Client: The target is a DUF4358 domain-containing protein from Paenibacillus.

Target sequence: MKTSEIVDKIKEEVELPMLLSVSGEQVKDSYYFDPSELIAEGSYNQAMMNTKATELVVVKLKSDKHYDAVKEGLTKRAEDIIKTFSQYLPDQHEDAKNYQIVRQGNYVMLSISHDQEAIKKVFDSFFK

Starting minibinder: GPNISPKLREFFEKELQLLEEYVFQAEHHPPKSLSAQLAFAKELKKQALELYEYFKAGGMDTRRVEDLIRRAKRLIKEIKRKQ

The predicted pose of the binder on its target:
Amino acid sequence: MKTSEIVDKIKEEVELPMLLSVSGEQVKDSYYFDPSELIAEGSYNQAMMNTKATELVVVKLKSDKHYDAVKEGLTKRAEDIIKTFSQYLPDQHEDAKNYQIVRQGNYVMLSISHDQEAIKKVFDSFFK
Amino acid sequence: GPNISPKLREFFEKELQLLEEYVFQAEHHPPKSLSAQLAFAKELKKQALELYEYFKAGGMDTRRVEDLIRRAKRLIKEIKRKQ
């Protein structure tokens, strides 16, 4: 199954601000790892507007041994977003602090949203 | 309400510039699909309305954001006519 299929289903079921896909060097800059080395396939989606903490990343690891490096990078991304909102927009700051990193087999998701339970439910439904 | 901090004002002013660029793109370089055009225009309207509330709450000049709201509404109307 493609990671974009999971992202599309989440966007379909959960109302989110518009997200824009990122690729290339922006992935390395945002997530602190080289996807060509660690990721078999990935979908990286960041908020269109800087007033939104919303983020949705779904990746398939090349191997389970890469999980710690990928989790570390996703965590650093979440921490960057928390810092961005630490001084203003307290609703976005709260959403960022409530980030989640969820794993199912070799699939890993980072999400930041107003409804993390709904996002996790859709993600998990692909692995029943 | 009260004036916002200089840093938060700068943050919202940068956001206004970004939204102006997106509205310009929707007007002059729209995606091929009318459904994609409509979805983008509706999102621009939503973001402009929200930015208006931030500007108003911060005591900032809302005229440029009001212009974006009008332009987004016009785009939606024009796209719906083509459907």

Consultant: All structures and binding effects here are computed predictions, with no experimental measurements behind them.

Client: The first mutant has arginine in place of Tyr54, which rests against the target's Leu89 from the binder's second helix. Can that be regarded as beneficial?

Consultant: No, it is predicted to be inconsequential. Arginine only grazes Leu89, while the binder's Lys7 picks up the target's Tyr88, perhaps compensating. The starting design remains the parent sequence.

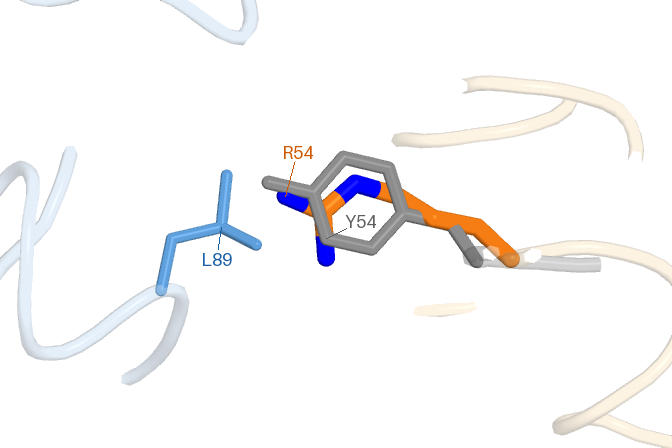
Arginine in place of Tyr54 near target Leu89, with the old side chain gray, the new one orange and the target blue. Throughout, dashed lines are the polar contacts of just the one model drawn; a bond that most other predictions lack is treated as absent in the text.

Client: In the first helix, Phe11 contacts the target's Asn50, Thr51 and Leu89. What is the predicted binding consequence of valine in its place?

Consultant: None. Valine meets the target's Tyr88 instead. Binder Glu43 gains contact with target Pro17, while binder Glu15 loses a hydrogen bond to Asn50. These changes may cancel out, and the edit is not kept.

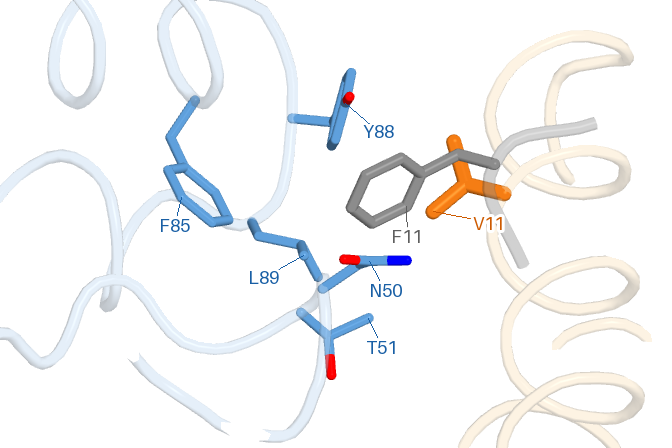
Valine in place of Phe11, with target Asn50, Thr51, Tyr88 and Leu89.

Client: Tyr22, in the first helix, lies against the target's Leu20, Met48 and Met49 and hydrogen-bonds to the Met48 backbone. Does tryptophan in its place compromise binding?

Consultant: No, it is predicted to match the parent sequence, which stays. Tryptophan keeps Leu20 and Met48 but gives up Met49 and the hydrogen bond, suggesting that aromatic packing is what counts here.

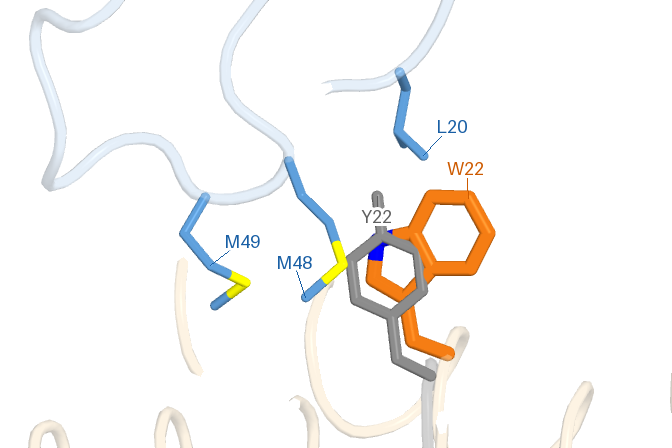
Tryptophan in place of Tyr22, with target Leu20, Met48 and Met49.

Client: The binder's Glu15, in the first helix, hydrogen-bonds to the target's Asn50 and Thr51. In the second, Phe40 touches target Met18 and Met48, and Gln47 touches target Met49. What are aspartate in place of Glu15, leucine in place of Phe40 and glutamate in place of Gln47 likely to do to binding?

Consultant: They are predicted to enhance it, so this mutant becomes the parent sequence. Asp15 bonds to the backbones and side chains of both Asn50 and Thr51 and touches Met49. Leu40 keeps Met18, and Glu47 takes over a bond to the Met18 backbone from binder Glu43. Binder Tyr22 loses its hydrogen bond and its Met49 contact. The shorter aspartate may fit the target loop better, but no single edit can be credited.

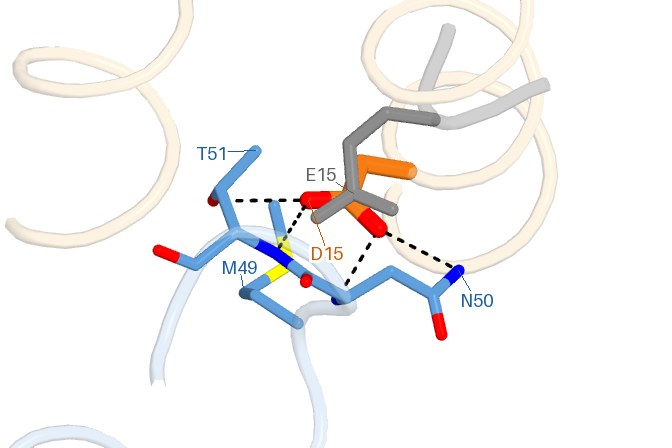
Aspartate in place of the binder's Glu15, with target Met49, Asn50 and Thr51.

Client: Along the first helix, Leu8 sits against the target's Tyr88 and Leu89. Phe11 now only brushes those and target Asn50, Thr51 and Thr84, while Leu18 skims target Met48 and Asn50. Can valine in place of Leu8, leucine in place of Phe11 and histidine in place of Leu18 be considered beneficial?

Consultant: No, they are predicted to be detrimental and are dropped. Val8 loses Leu89, Leu11 settles on Asn50 and Thr51, and His18 stays in marginal contact. Shortening position 8 may cost hydrophobic packing, though the edits cannot be separated.

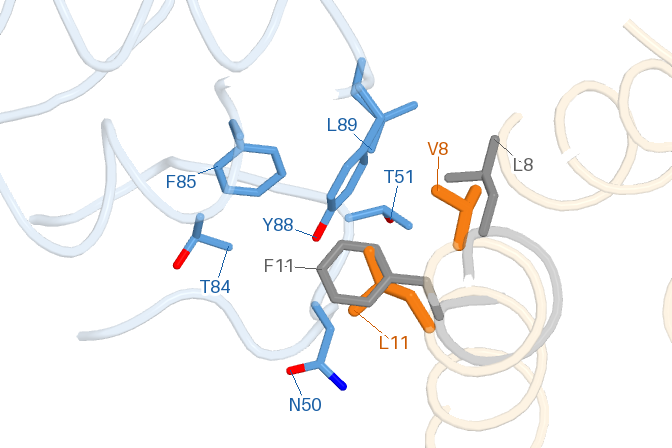
Leucine in place of Phe11 and valine in place of Leu8, with target Asn50, Thr51, Tyr88 and Leu89.

Client: Leu19, in the first helix, leans on the target's Met49. Briefly, what is the predicted consequence of asparagine in its place?

Consultant: A steep decline, so leucine stays. No reliable bound arrangement emerges, leaving no contacts to interpret. A polar amide is presumably a poor partner for the greasy methionine.

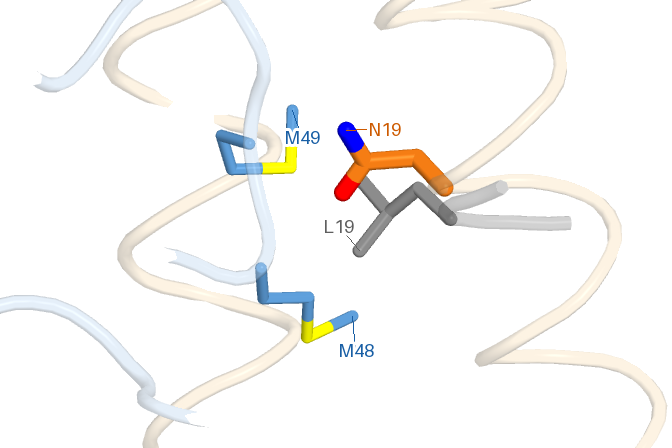
Asparagine in place of Leu19, with target Met48 and Met49.

Client: In the second helix, Lys46 forms a salt bridge with the target's Glu15, Glu47 bonds to the backbone of target Met18, and Leu51 touches target Met49. Do methionine in place of Lys46, proline in place of Glu47 and glutamine in place of Leu51 compromise binding?

Consultant: Yes, predicted binding suffers, and the parent sequence stands. Met46 finds no lasting partner, Pro47 merely grazes Met49, and Gln51 still touches it. Losing the salt bridge and hydrogen bond could be responsible, as could proline's tendency to disrupt helices.

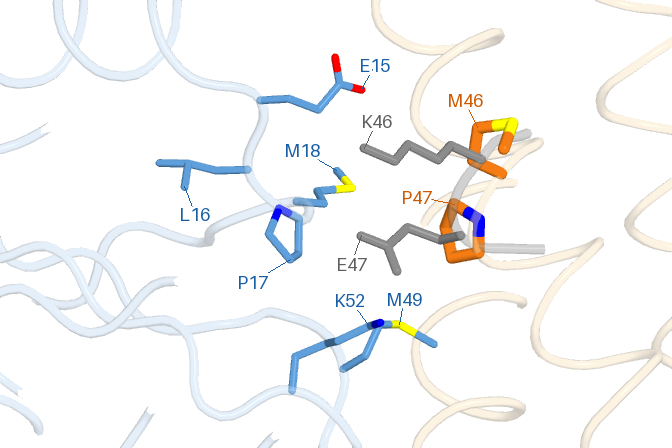
Proline in place of Glu47 and methionine in place of Lys46, with target Glu15, Met18, Met49 and Lys52.

Client: Phe11 skims the target around Asn50 and Tyr88, Asp15 bonds to target Asn50 and Thr51, and Tyr22 covers target Leu20 and Met48. What are proline in place of Phe11 and phenylalanine in place of both Asp15 and Tyr22 likely to do?

Consultant: They are expected to diminish binding greatly and are discarded. The mutant cannot be placed on the target with confidence. Proline may distort the first helix, and Phe15 cannot reproduce aspartate's hydrogen bonds, but the individual effects are unresolved.

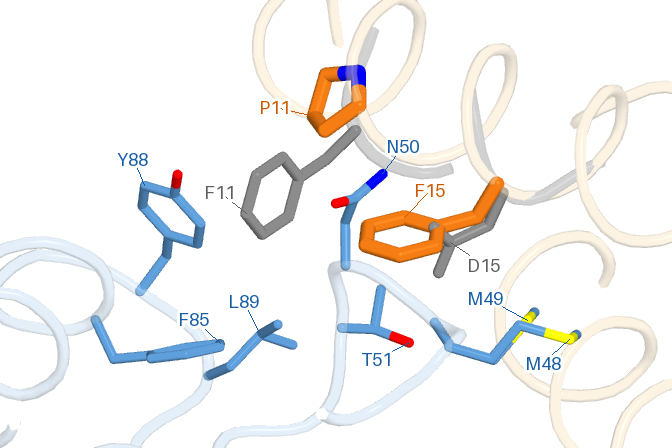
Phenylalanine in place of Asp15 and proline in place of Phe11, overlaid on the parent sequence's pose near target Asn50, Thr51, Tyr88 and Leu89.

Client: Leu8 nestles against the target's Tyr88 and Leu89. Can aspartate in its place be regarded as helpful for engagement?

Consultant: No, it is modelled as detrimental, so leucine remains. Aspartate hardly reaches either residue, and its charge probably suits this hydrophobic patch poorly.

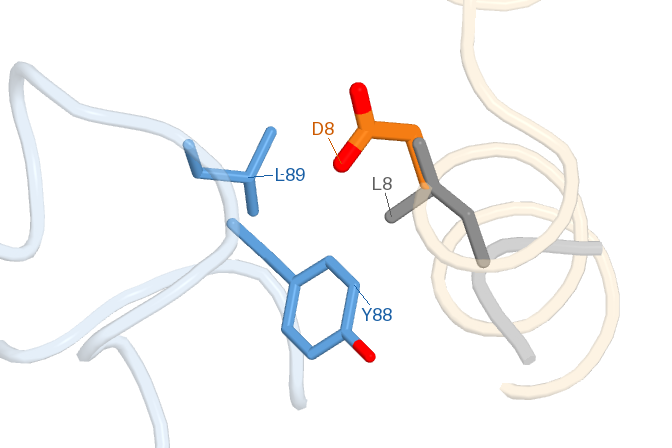
Aspartate in place of Leu8, with target Tyr88 and Leu89.

Client: Tyr22 contacts the target's Leu20 and Met48. What is the computed effect on binding of phenylalanine in its place, with no other edit?

Consultant: None. Phenylalanine keeps both contacts, so the hydroxyl appears dispensable, and the earlier triple mutant probably suffers from its edits at 11 or 15. The parent sequence retains tyrosine.

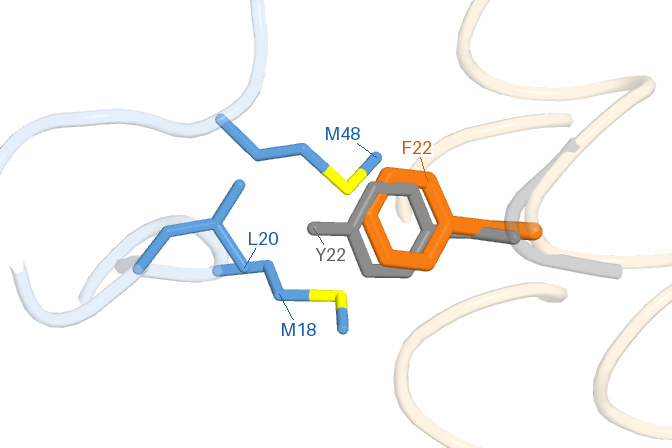
Phenylalanine in place of Tyr22, with target Met18, Leu20 and Met48.

Client: Leu18 only brushes the target's Met48 and Asn50. Does isoleucine in its place compromise binding?

Consultant: No, it is a predicted improvement and joins the parent sequence. Ile18 makes firmer contact with Met48. The two side chains are the same size, so branching nearer the backbone probably presents a better shape to the methionine.

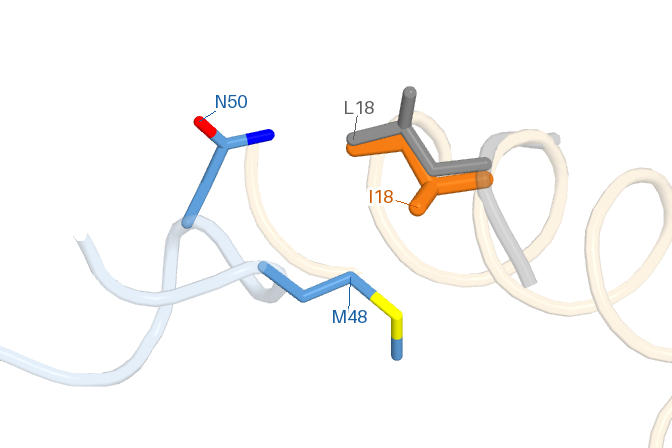
Isoleucine in place of Leu18, with target Met48 and Asn50.

Client: Glu13, in the first helix, has no consistent contact with the target. What's glutamine in its place likely to do to binding?

Consultant: Likely nothing, by the prediction, and it is not adopted. Gln13 also stays off the interface, which may be why its charge matters little. Binder Lys46 gains packing against target Glu15 without evident benefit.

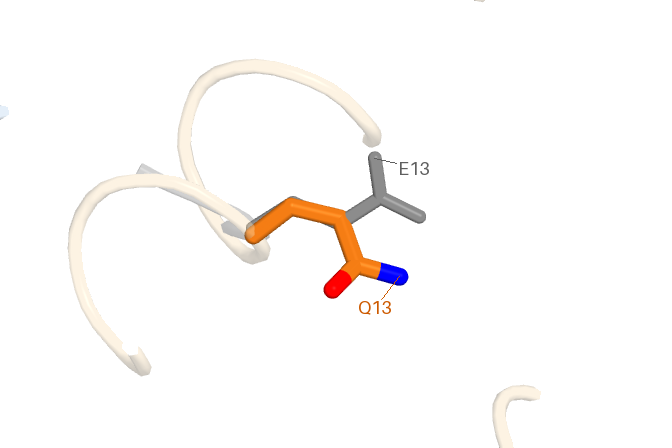
Glutamine in place of Glu13, with no target residue near enough to draw.

Client: Ser5, in a binder loop, grazes the target's Tyr88, Phe12 in the first helix rests on target Thr51, and Leu40 now just skims target Met18. Can phenylalanine in place of Ser5, leucine in place of Phe12 and phenylalanine in place of Leu40 be counted as beneficial?

Consultant: No, the combination is predicted to be detrimental and is set aside. All three new residues pack against those same partners, and binder Phe11 gains target Asn50, so the contacts don't explain the decline.

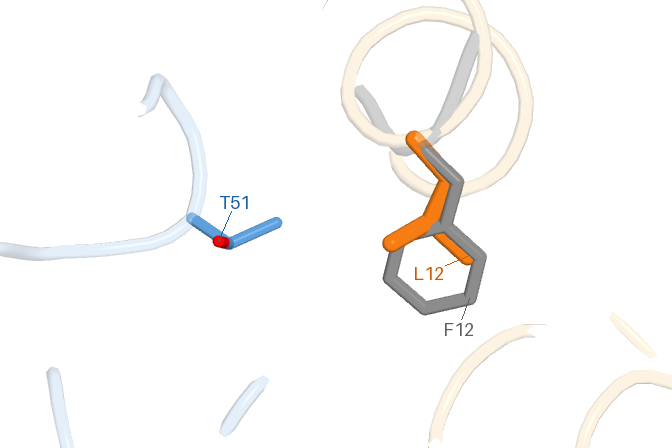
Leucine in place of Phe12, with target Thr51.

Client: Take glycine in place of Leu8, the partner of the target's Tyr88 and Leu89. What is the predicted binding consequence?

Consultant: Decline. Gly8 makes a backbone hydrogen bond to Tyr88, but that apparently cannot replace leucine's packing, and glycine may also loosen the helix. The edit is dropped.

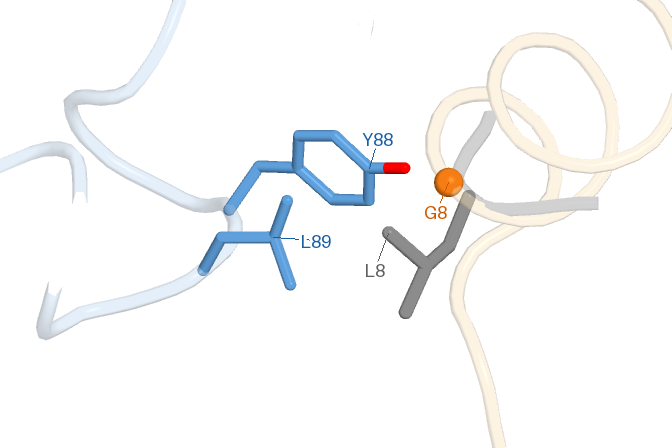
Glycine in place of Leu8, with target Tyr88 and Leu89.

Client: Does lysine in place of Leu8, at that same Tyr88 and Leu89 patch of the target, compromise binding?

Consultant: Yes, it is predicted to, so leucine stays. Lysine reaches Tyr88 but not Leu89, and a new salt bridge from binder Glu47 to target Lys52 does not rescue it. Together with valine, aspartate and glycine, this suggests that position 8 needs to cover both residues.

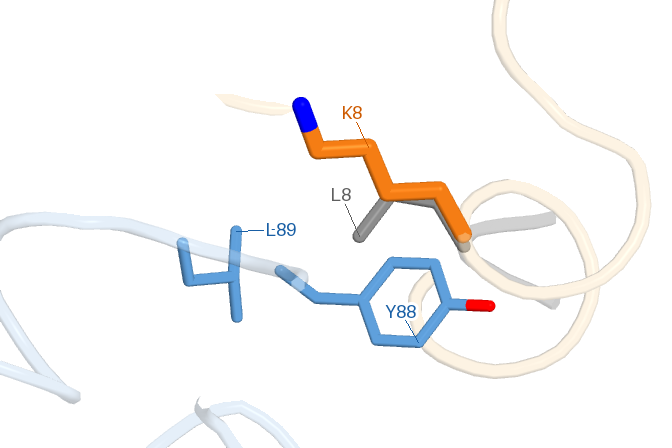
Lysine in place of Leu8, with target Tyr88 and Leu89.

Client: Asp15 touches the target's Met49 and bonds to the backbones and side chains of its Asn50 and Thr51. What's asparagine in place of Asp15 likely to do?

Consultant: It is expected to diminish binding sharply and is rejected. Asn15 stays against the loop but loses the bonds to the Thr51 backbone and Asn50 side chain. Binder Leu44 and Glu47 also let go of target Met18, though Leu40 gains it. The amide replaces an accepting oxygen with a donor group, which probably mismatches the loop's backbone NH groups.

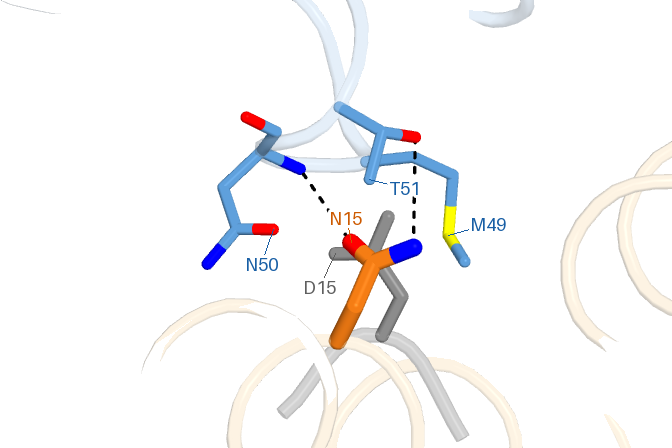
Asparagine in place of Asp15, with target Met49, Asn50 and Thr51.

Client: Can phenylalanine in place of Asp15, the hydrogen-bonding partner of target Asn50 and Thr51, be regarded as beneficial on its own?

Consultant: No, it is predicted to be severely detrimental, with no dependable binding pose. A bulky ring lacks those bonding groups and may crowd the loop. Aspartate stays.

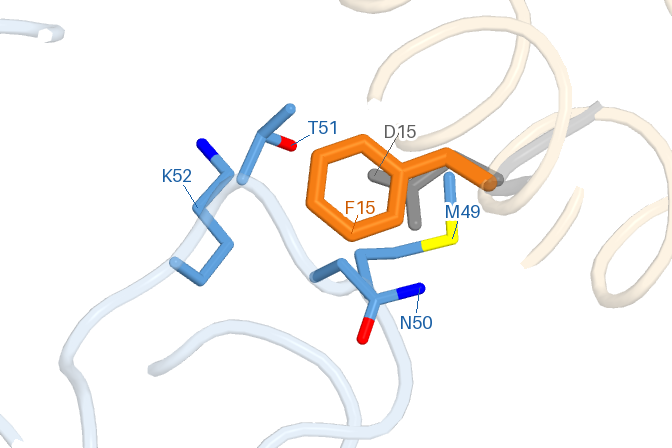
Phenylalanine in place of Asp15, overlaid on the parent sequence's pose near target Met49, Asn50, Thr51 and Lys52.

Client: Leu51 now lightly touches the target's Met49. In brief, what is the modelled binding consequence of tyrosine in its place?

Consultant: A large decline, so it is not kept. Tyr51 contacts Met49 and hydrogen-bonds to target Thr51, and binder Phe11 gains target Asn50. However, binder Asp15 loses its bond to the Thr51 side chain, Tyr22 leaves target Leu20, and Glu47 loses its bond to target Met18. The larger ring seems to push more valuable contacts out of position.

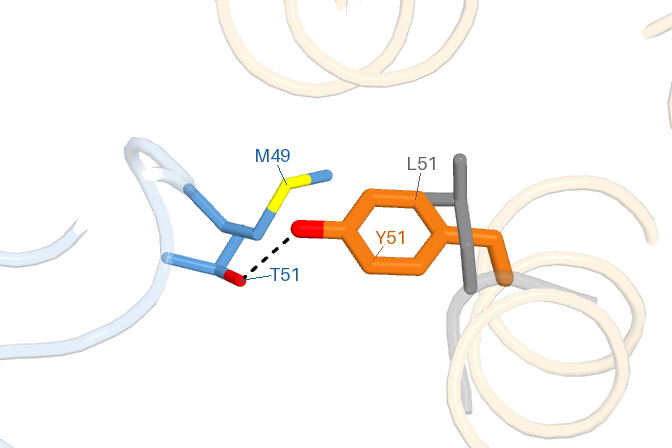
Tyrosine in place of Leu51, with target Met49 and Thr51.

Client: Phe11 now lies against the target's Thr84. Does isoleucine in its place compromise binding relative to the parent sequence?

Consultant: No, it is a computed improvement and is carried forward. Ile11 contacts both Asn50 and Tyr88 of the target. It may have the shape to bridge the two loops, whereas valine and leucine, in earlier backgrounds, each settle on only one.

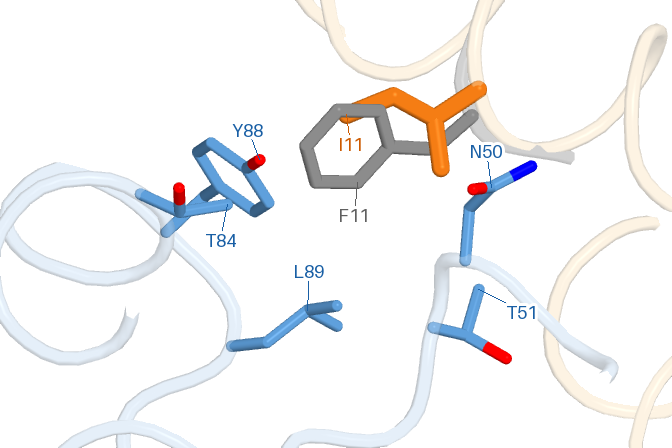
Isoleucine in place of Phe11, with target Asn50, Thr51, Thr84, Tyr88 and Leu89.

Client: Which design is best overall?

Consultant: That mutant, which carries Ile11, Asp15, Ile18, Leu40 and Glu47. It is predicted to bind far better than the start, and its interface is modelled with confidence.

Final sequence: GPNISPKLREIFEKDLQILEEYVFQAEHHPPKSLSAQLALAKELKKEALELYEYFKAGGMDTRRVEDLIRRAKRLIKEIKRKQ

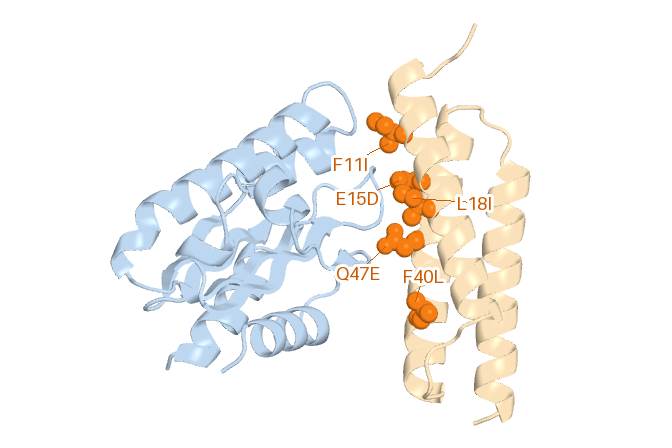
The whole final complex, with the target pale blue, the binder pale orange and the side chains that differ from the start as orange spheres.

Client: So what does this target want from a binder?

Consultant: The predictions favor aspartate at binder position 15, hydrogen-bonded to the target's Asn50 and Thr51, with hydrophobic residues around it on the first helix. Leu8 covers target Tyr88 and Leu89, Ile11 bridges target Asn50 and Tyr88, and Phe12 meets target Thr51. Ile18 and Leu19 engage the target's Met48 and Met49 respectively. Position 22, over target Leu20 and Met48, accepts tyrosine, phenylalanine or tryptophan.

On the second helix, the favored design gathers Glu43, Leu44 and Glu47 around target Met18, with Glu47 bonding to its backbone. Lys46 and Glu50 form salt bridges with the target's Glu15 and Lys52, though none of these contributions is isolated. Leu51 suits target Met49, while binder positions 54 and 13 tolerate the edits tried.

The predictions argue against asparagine or phenylalanine at 15, a polar amide at 19, small or charged residues at 8, a bulky ring at 51 and, less certainly, proline in either helix. They favor a close hydrophobic fit that leaves the hydrogen bonds of Asp15 undisturbed.